The site on methylaspartate mutase from an unclassified Streptomyces poses a mixed chemical problem. A helix presents tryptophan, valine and leucine side chains, with two acidic residues at one end and loops with exposed backbone near the other. A binder has to cover the nonpolar surface while accommodating the polar groups around it.

Target sequence: MNGRAFAGRRLHVVVSGLSSDAHLWNLVHLQLFLEDLGHEVANLGNTTPDATIVEACRTGRPDLLVISTVNGHGRTDGLRLIRTLRAVPSLAALPAVIGGKLGIDGRDHADARLLAAGYDAVFDDAAEGGPESGLVRFEAFLGRQAAGHSRGRPTAGAGAA

Starting design, an 80-residue minibinder: SPRLTEEELRELREEFRFLGERIIPVFRANRGSERGRRRSRRLVRLIEKLVERILREVGDDEAAREIVEDFLDFLERLLQ

Folding the sequences together gives this model.
Amino acid sequence: MNGRAFAGRRLHVVVSGLSSDAHLWNLVHLQLFLEDLGHEVANLGNTTPDATIVEACRTGRPDLLVISTVNGHGRTDGLRLIRTLRAVPSLAALPAVIGGKLGIDGRDHADARLLAAGYDAVFDDAAEGGPESGLVRFEAFLGRQAAGHSRGRPTAGAGAA
Amino acid sequence: SPRLTEEELRELREEFRFLGERIIPVFRANRGSERGRRRSRRLVRLIEKLVERILREVGDDEAAREIVEDFLDFLERLLQ
């Protein structure tokens, strides 16, 4: 009936920057974007240590982790974070994505390395179509997660929707 | 908490200046309707919440606190 795949399931999303990145606007923009789509957001802010991100995921049990970083260190910092995250057994299957400015000029195949390390999707601003195309792809990803998670999380959004 | 270096203080000032430059056009574009004003206030309250976290993290670092408190004051004036 309405919406992409299912309009109904609201995701609980953790949004965070990485420890070396002091930028904040990208995180604000992401939260507003996600909330406009009907999702709930826990925003950990800028300069967040890996351990803080992991603990927030472990205790908050979100449906999705979204990392956004724009300081040019995203490949290195993003690889470090995801390796730490996937080493925690309860987080091994947590959907996790990373976006922003992930490498210099895009020639280092950052997407493939990040995916191989355990991210479920990568939204590099340097990809064809730029940041706005990345948001379209991110929205499509969110729709698939809302549909897929309703099978794995039958009580999420239950009753209210 | 360790005090911020001069470079870190400069980066903090720059990020707050950048945020301010992004916020003002949003308020300007949205001032003509109640829905628009609600969207603008939502933006500012979100930024305020994140910046209050920074204020807690800088602790008693007086130089950092001044920068953060000045920006929070700017945000609160926007909400009036």
């Amino acid at each position: 009936m309405n919406g992409r795949a299912f309009a109904g399931r609201r995701l609980h999303v953790v949004v965070s920057g990485l420890s070396s990145d002091a930028h904040l606007w990208n995180l604000v923009h992401l939260q507003l974007f996600l909330e406009d789509l009907g999702h709930e957001v826990a925003n950990l802010g800028n300069t967040t240590p890996d351990a803080t991100i992991v603990e927030a995921c472990r205790t908050g049990r979100p449906d999705l982790l979204v990392i956004s970083t724009v300081n040019g260190h995203g490949r290195t910092d993003g690889l470090r974070l995801i390796r730490t995250l996937r080493a925690v057994p309860s987080l091994a299957a947590l959907p996790a994505v990373i976006g922003g400015k992930l490498g210099i000029d895009g020639r280092d195949h950052a997407d493939a390395r990040l995916l191989a390390a355990g991210y479920d999707a990568v939204f590099d601003d340097a990809a064809e179509g730029g940041p706005e195309s990345g948001l379209v792809r991110f929205e499509a990803f969110l729709g698939r997660q809302a549909a897929g998670h309703s099978r794995g999380r039958p009580t999420a959004g239950a009753g209210a929707a | 908490s360790p005090r911020l270096t001069e470079e870190e203080l400069r980066e903090l000032r720059e990020e707050f200046r950048f945020l301010g430059e992004r916020i003002i056009p949003v308020f300007r574009a949205n001032r003509g309707s109640e829905r628009g004003r609600r969207r603008s206030r939502r933006l500012v309250r979100l930024i305020e919440k994140l910046v209050e976290r920074i204020l807690r993290e800088v602790g008693d670092d007086e130089a950092a606190r001044e920068i953060v408190e000045d920006f929070l004051d700017f945000l609160e004036r926007l909400l009036q």

All structures here are computed, so every effect on binding is a prediction and not a measurement.

At the start, the binder's first helix places E15, F18, L19 and R22 against target residues H23 to W25. On its second helix, L43, L46 and I47 cover the target's nonpolar helical face, R42 pairs with target E35 and D36, and L50 and R53 reach target N43 and L44, respectively. Each design makes one change to the best design so far.

## Design 1: R53I

Predicted binding strength for the R53I variant is lower than for the starting design. R53, on the second helix, rests against target L44 and hydrogen bonds to its backbone, whereas isoleucine only grazes L44 and G45. The binder shifts, and its E15, L43 and L46 each lose a contact, which suggests that the arginine helps hold it in position. R53 is retained.

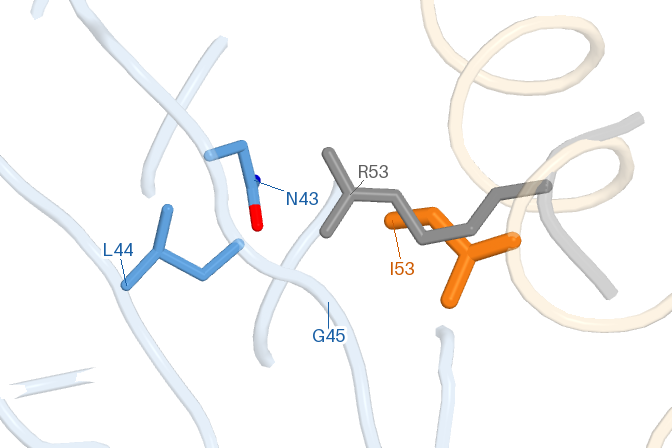
R53I near target N43, L44 and G45, with the old side chain in gray, the new one in orange and target residues in blue. Each close-up shows one of several predicted models, with close polar atoms joined by dashes; a bond that most other predictions lack is treated as absent in the text.

## Design 2: L46I

With L46I, the binder is predicted to bind the target far more tightly. Both side chains sit on the second helix against target V28, Q31 and L32, so the contacts alone do not explain the gain. Isoleucine branches closer to the backbone and may fit this surface more snugly. The change is carried forward.

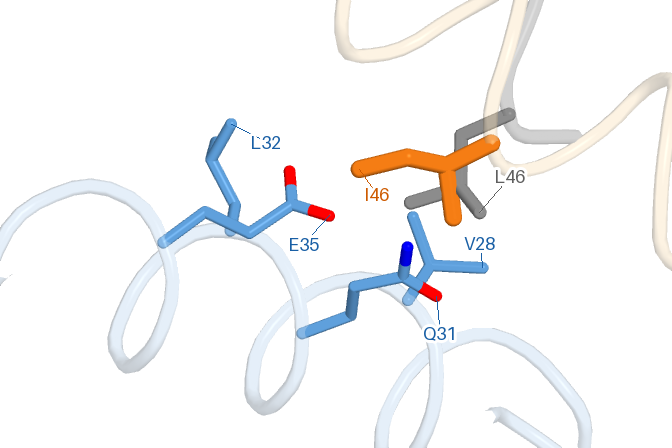
L46I beside target V28, Q31, L32 and E35.

## Design 3: E57R

Computed affinity after E57R is essentially unchanged from the L46I design. E57, on the second helix, has no lasting contact with the target, while arginine hydrogen bonds to target N46, including its backbone, and to T47. Such peripheral bonds may do little more than replace bonds to water. The change is not kept.

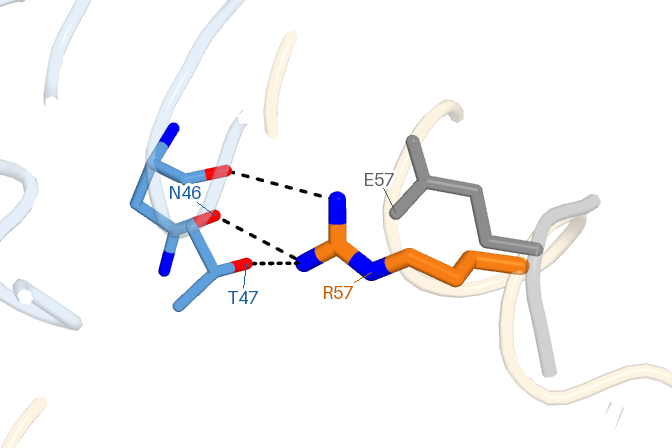
E57R with target N46 and T47.

## Design 4: E15H

Modelled binding for the E15H variant is weaker than for the best design so far. E15, on the first helix, lies against target H23 and L24 and hydrogen bonds to the L24 backbone. Histidine keeps the H23 contact but bonds to the backbone of target A22 instead, while binder L43 gains contact with target L32. These additions apparently do not compensate for letting go of L24, and E15 stays.

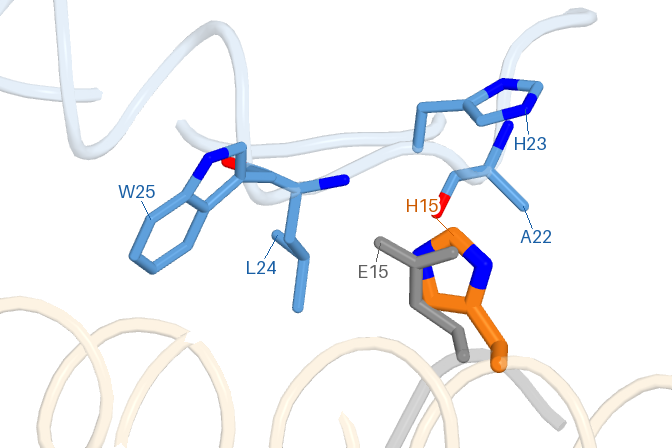
E15H alongside target A22, H23, L24 and W25.

## Design 5: R39Y

With R39Y, the binder is expected to bind about as tightly as before. Tyrosine preserves this second-helix position's contact with target L32 but gives up the salt bridge to target D36. Binder R42 gains a hydrogen bond to the L32 backbone and binder L43 also meets L32, so gains and losses may cancel. R39 is retained.

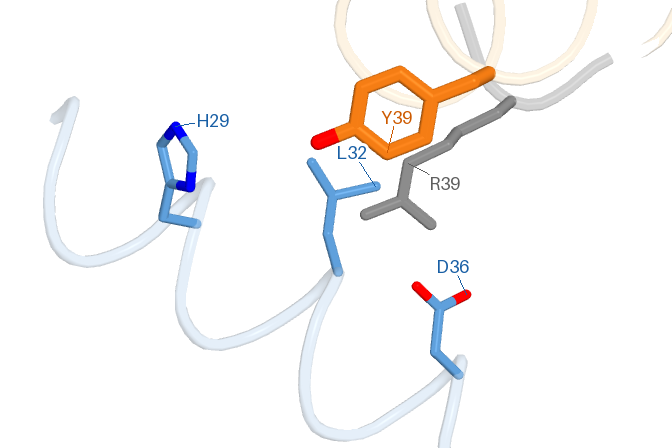
R39Y near target H29, L32 and D36.

## Design 6: E11M

Predicted affinity after E11M is about the same. Glutamate and methionine both merely brush target A22 from the first helix, so this position probably lies too far out for the difference in charge to matter. The change is set aside.

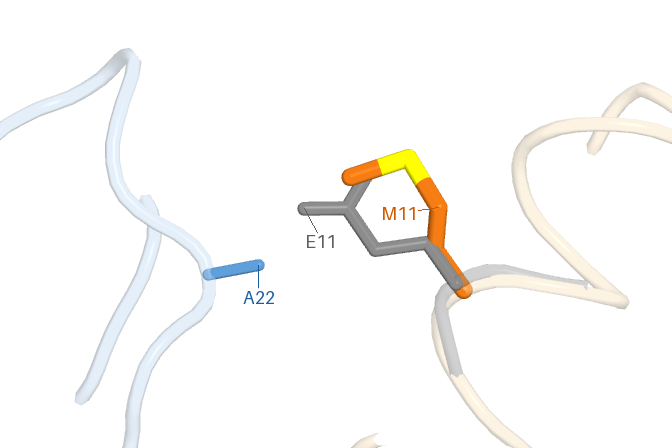
E11M next to target A22.

## Design 7: I46E

Computed binding strength for the I46E variant is far lower than for the best design so far. Isoleucine covers target V28, Q31 and L32, but glutamate finds no stable partner and the binder adopts a different pose. Burying a charge against this largely nonpolar patch is likely to be costly. I46 stays.

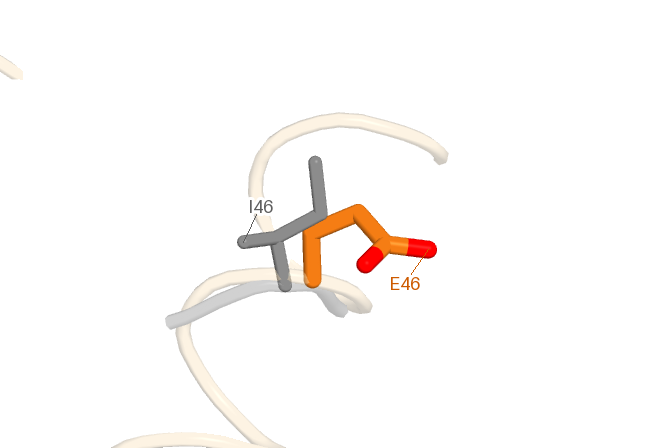
I46E, with the old binder laid onto the new pose and no target residue close enough to be drawn.

## Design 8: E15L

With E15L, the binder is predicted to bind far less tightly. Glutamate engages target H23 and L24, whereas the leucine variant cannot be placed reliably on the target. A leucine side chain cannot accept a hydrogen bond from the L24 backbone, which plausibly removes an anchor for the first helix. The change is dropped.

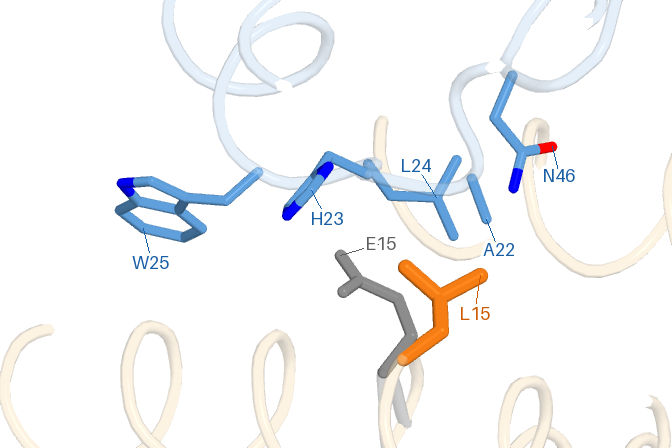
E15L laid onto the earlier design's pose, with target A22, H23, L24, W25 and N46.

## Design 9: R42H

Modelled affinity after R42H is greatly reduced. From the second helix, R42 lies against target L32 and forms salt bridges with E35 and D36. Histidine makes no persistent contact, and the binder shifts. Being shorter and mostly neutral, it is probably a poor partner for the acidic pair. R42 is kept.

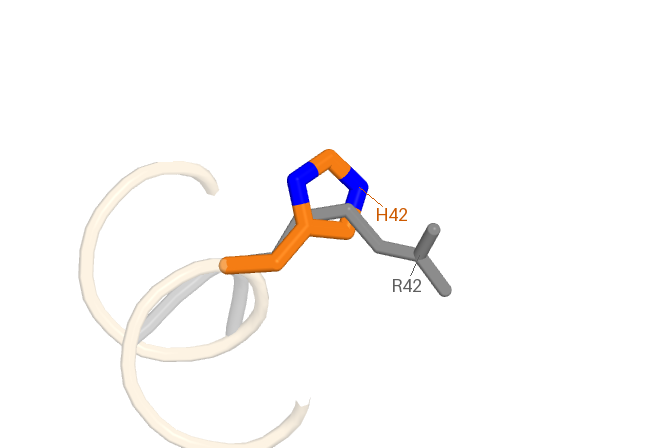
R42H, with the old binder superimposed on the new pose and no target residue near enough to show.

## Design 10: I46M

Predicted binding for the I46M variant is far weaker than for the best design so far. The isoleucine contacts with target V28, Q31 and L32 give way to an uncertain binding arrangement. Methionine is nonpolar but longer and more flexible, which suggests that shape matters here as well as hydrophobicity. The change is discarded.

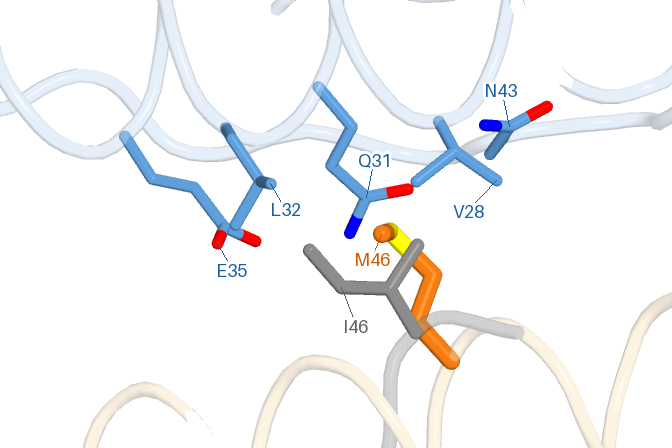
I46M with target V28, Q31, L32, E35 and N43.

## Design 11: I54L

With I54L, the binder is expected to hold the target far less tightly. I54, on the second helix, only skims target L24 and N46, and leucine has no consistent contact. So small a difference does not explain so large a loss, although altered packing between the binder's own helices is one possibility. I54 remains.

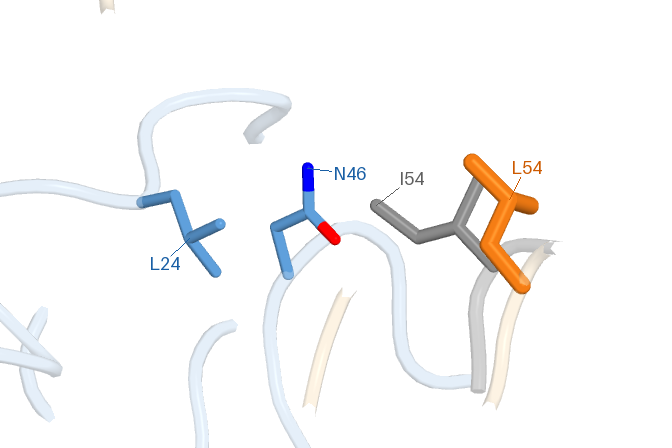
I54L near target L24 and N46.

## Design 12: L50Y

Computed affinity after L50Y is sharply reduced. L50 fits against target L24 and N43 from the second helix, but the tyrosine variant has no well-defined position on the target. The rigid aromatic ring may be too bulky for this space. The change is not kept.

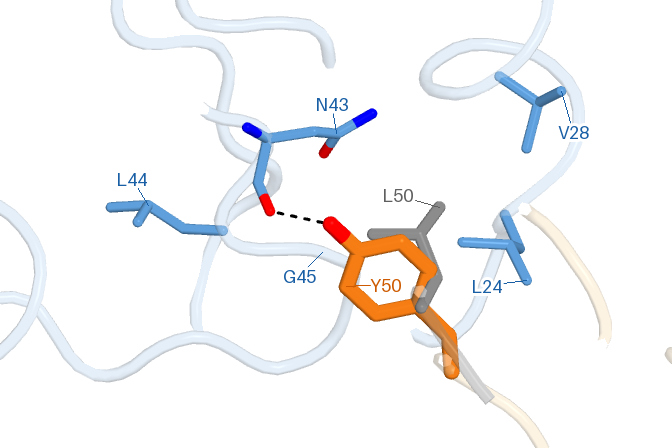
L50Y among target L24, V28, N43, L44 and G45.

## Design 13: I46N

Modelled binding strength for the I46N variant is far below that of the best design so far. No dependable pose emerges once asparagine replaces the isoleucine facing target V28, Q31 and L32. A small polar amide probably covers this patch poorly, even without the charge of glutamate. I46 is retained.

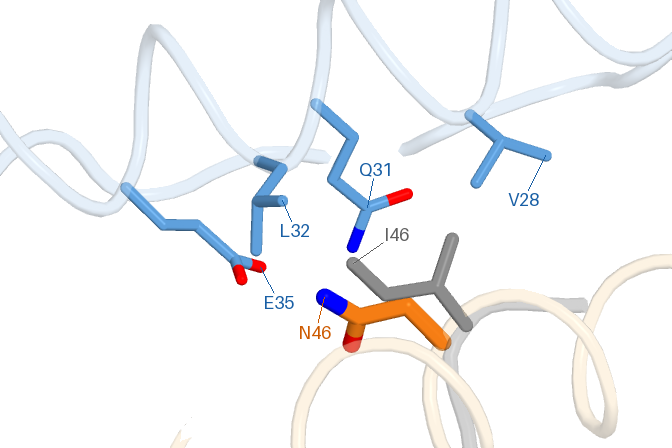
I46N placed on the earlier design's pose, with target V28, Q31, L32 and E35.

## Design 14: E15Y

With E15Y, the binder is predicted to bind much less tightly. The glutamate contacts with target H23 and L24 disappear, and in a different pose tyrosine leans on target W25 and hydrogen bonds to H29. As with histidine, a hydrogen bond elsewhere seems no substitute for the one to the L24 backbone. E15 stays.

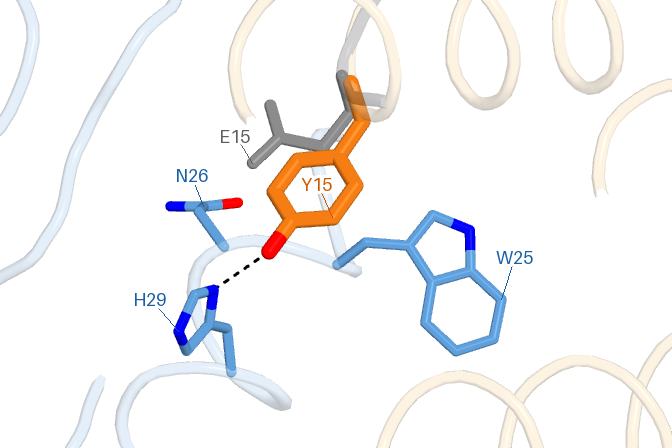
E15Y, with the old binder laid onto the new pose, beside target W25, N26 and H29.

## Design 15: I46H

Expected affinity after I46H is greatly reduced. The variant's placement is too uncertain to assign contacts. A flat, polar ring presumably cannot reproduce the fit of a compact, branched hydrocarbon against target V28, Q31 and L32. The change is dropped.

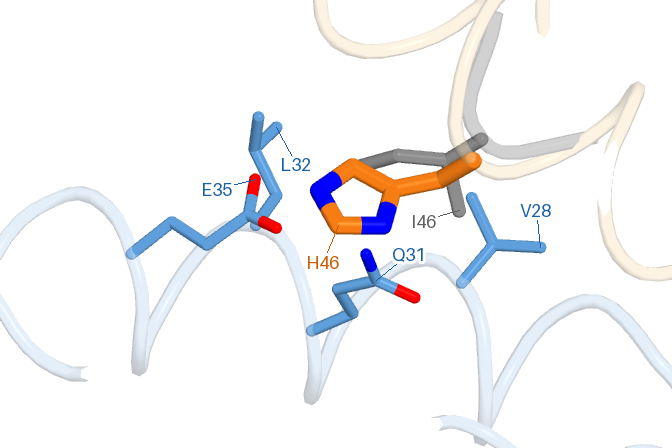
I46H superimposed on the earlier design's pose, with target V28, Q31, L32 and E35.

## Design 16: R42N

Computed binding for the R42N variant is far weaker than for the best design so far. Arginine spans target L32, E35 and D36, while asparagine leaves the binder without a reliable pose. Together with R42H, this suggests that polarity alone is insufficient and that length, positive charge or both are needed. R42 remains.

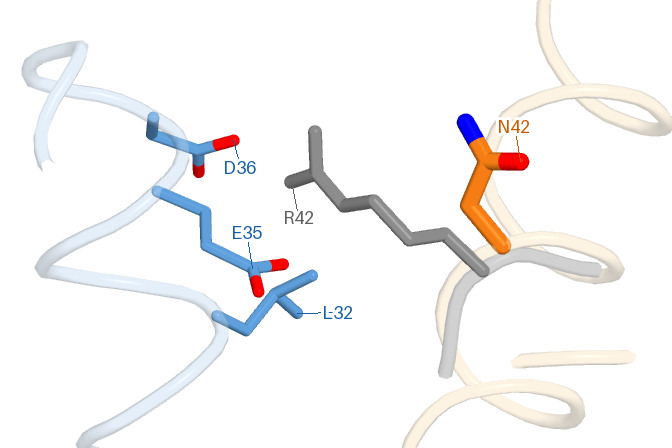
R42N laid onto the earlier design's pose, with target L32, E35 and D36.

## Design 17: F16Y

With F16Y, the binder is predicted to bind less tightly. F16, on the first helix, makes glancing contact with target L24 and tyrosine makes none that persists, although binder L43 gains contact with target L32. These differences do not clearly account for the loss, but the added hydroxyl may disturb the binder's own packing. F16 is kept.

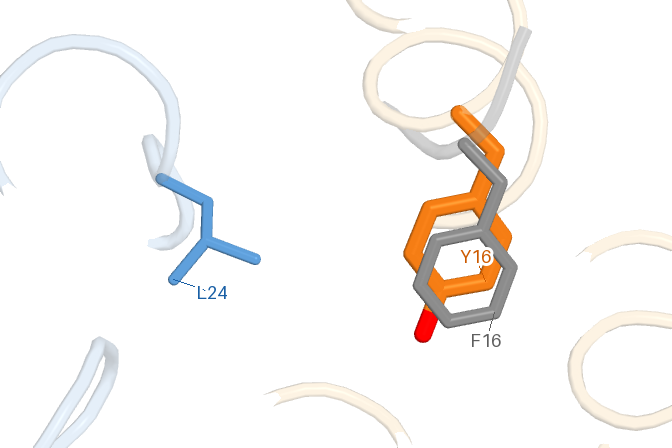
F16Y near target L24.

## Design 18: L50Q

Predicted affinity after L50Q is improved. Leucine offers target L24 and N43 only nonpolar contact, whereas glutamine still rests against L24 and hydrogen bonds to the N43 backbone. Binder L43 also gains contact with target L32, though that occurs in designs that do not improve as well. The likelier explanation is that glutamine, slimmer than tyrosine, fits the space while satisfying a backbone group on the target strand. The change is carried forward.

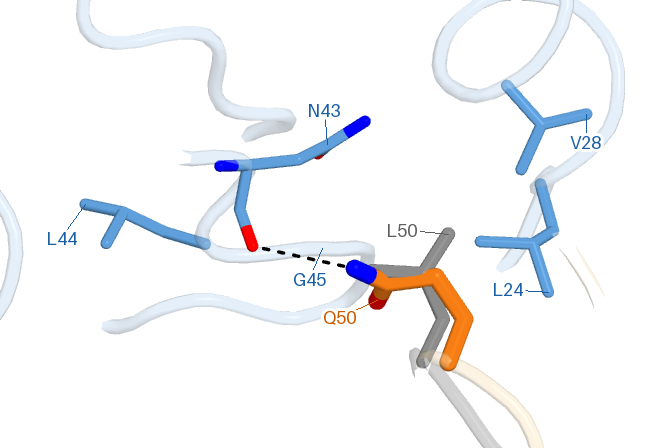
L50Q among target L24, V28, N43, L44 and G45.

## What the target favors

The best design overall combines L46I and L50Q. It is predicted to bind far more tightly than the starting design, and its interface is modelled with confidence.

Final sequence: SPRLTEEELRELREEFRFLGERIIPVFRANRGSERGRRRSRRLVRIIEKQVERILREVGDDEAAREIVEDFLDFLERLLQ

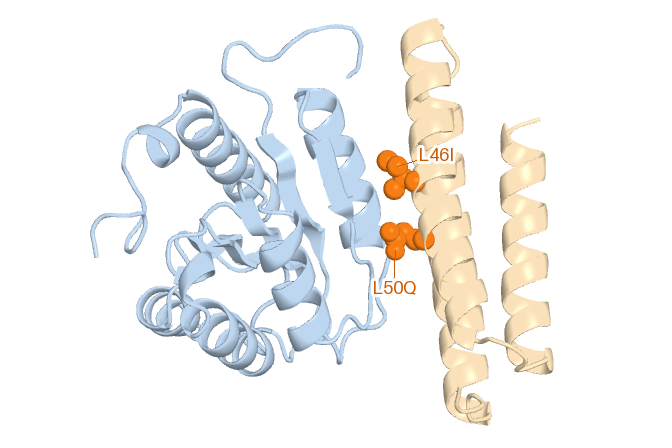
The whole final complex, with the target in pale blue, the binder in pale orange and the side chains that differ from the start as orange spheres.

The predictions favor a closely fitted nonpolar center flanked by specific polar contacts. At the center, binder position 46 does best with isoleucine against target V28, Q31 and L32. Around it, position 15 favors glutamate at the target L24 backbone, position 42 favors arginine at target E35 and D36, and position 50 favors glutamine at the target N43 backbone. Binder F18, L19, R22 and L43 surround target W25, and binder I47 meets target V28, but alternatives at these positions are untested. Arginine is preferred to isoleucine at binder position 53, and in the final design it hydrogen bonds to target N46.

The predictions disfavor polar, charged or long flexible side chains at binder position 46, shorter neutral ones at 42, a bulky ring at 50, and histidine, leucine or tyrosine at 15. They also favor leaving binder F16 and I54 alone, since even conservative changes there weaken modelled binding despite little direct contact. The changes tried at binder positions 11, 39 and 57 make little predicted difference, even where they add hydrogen bonds.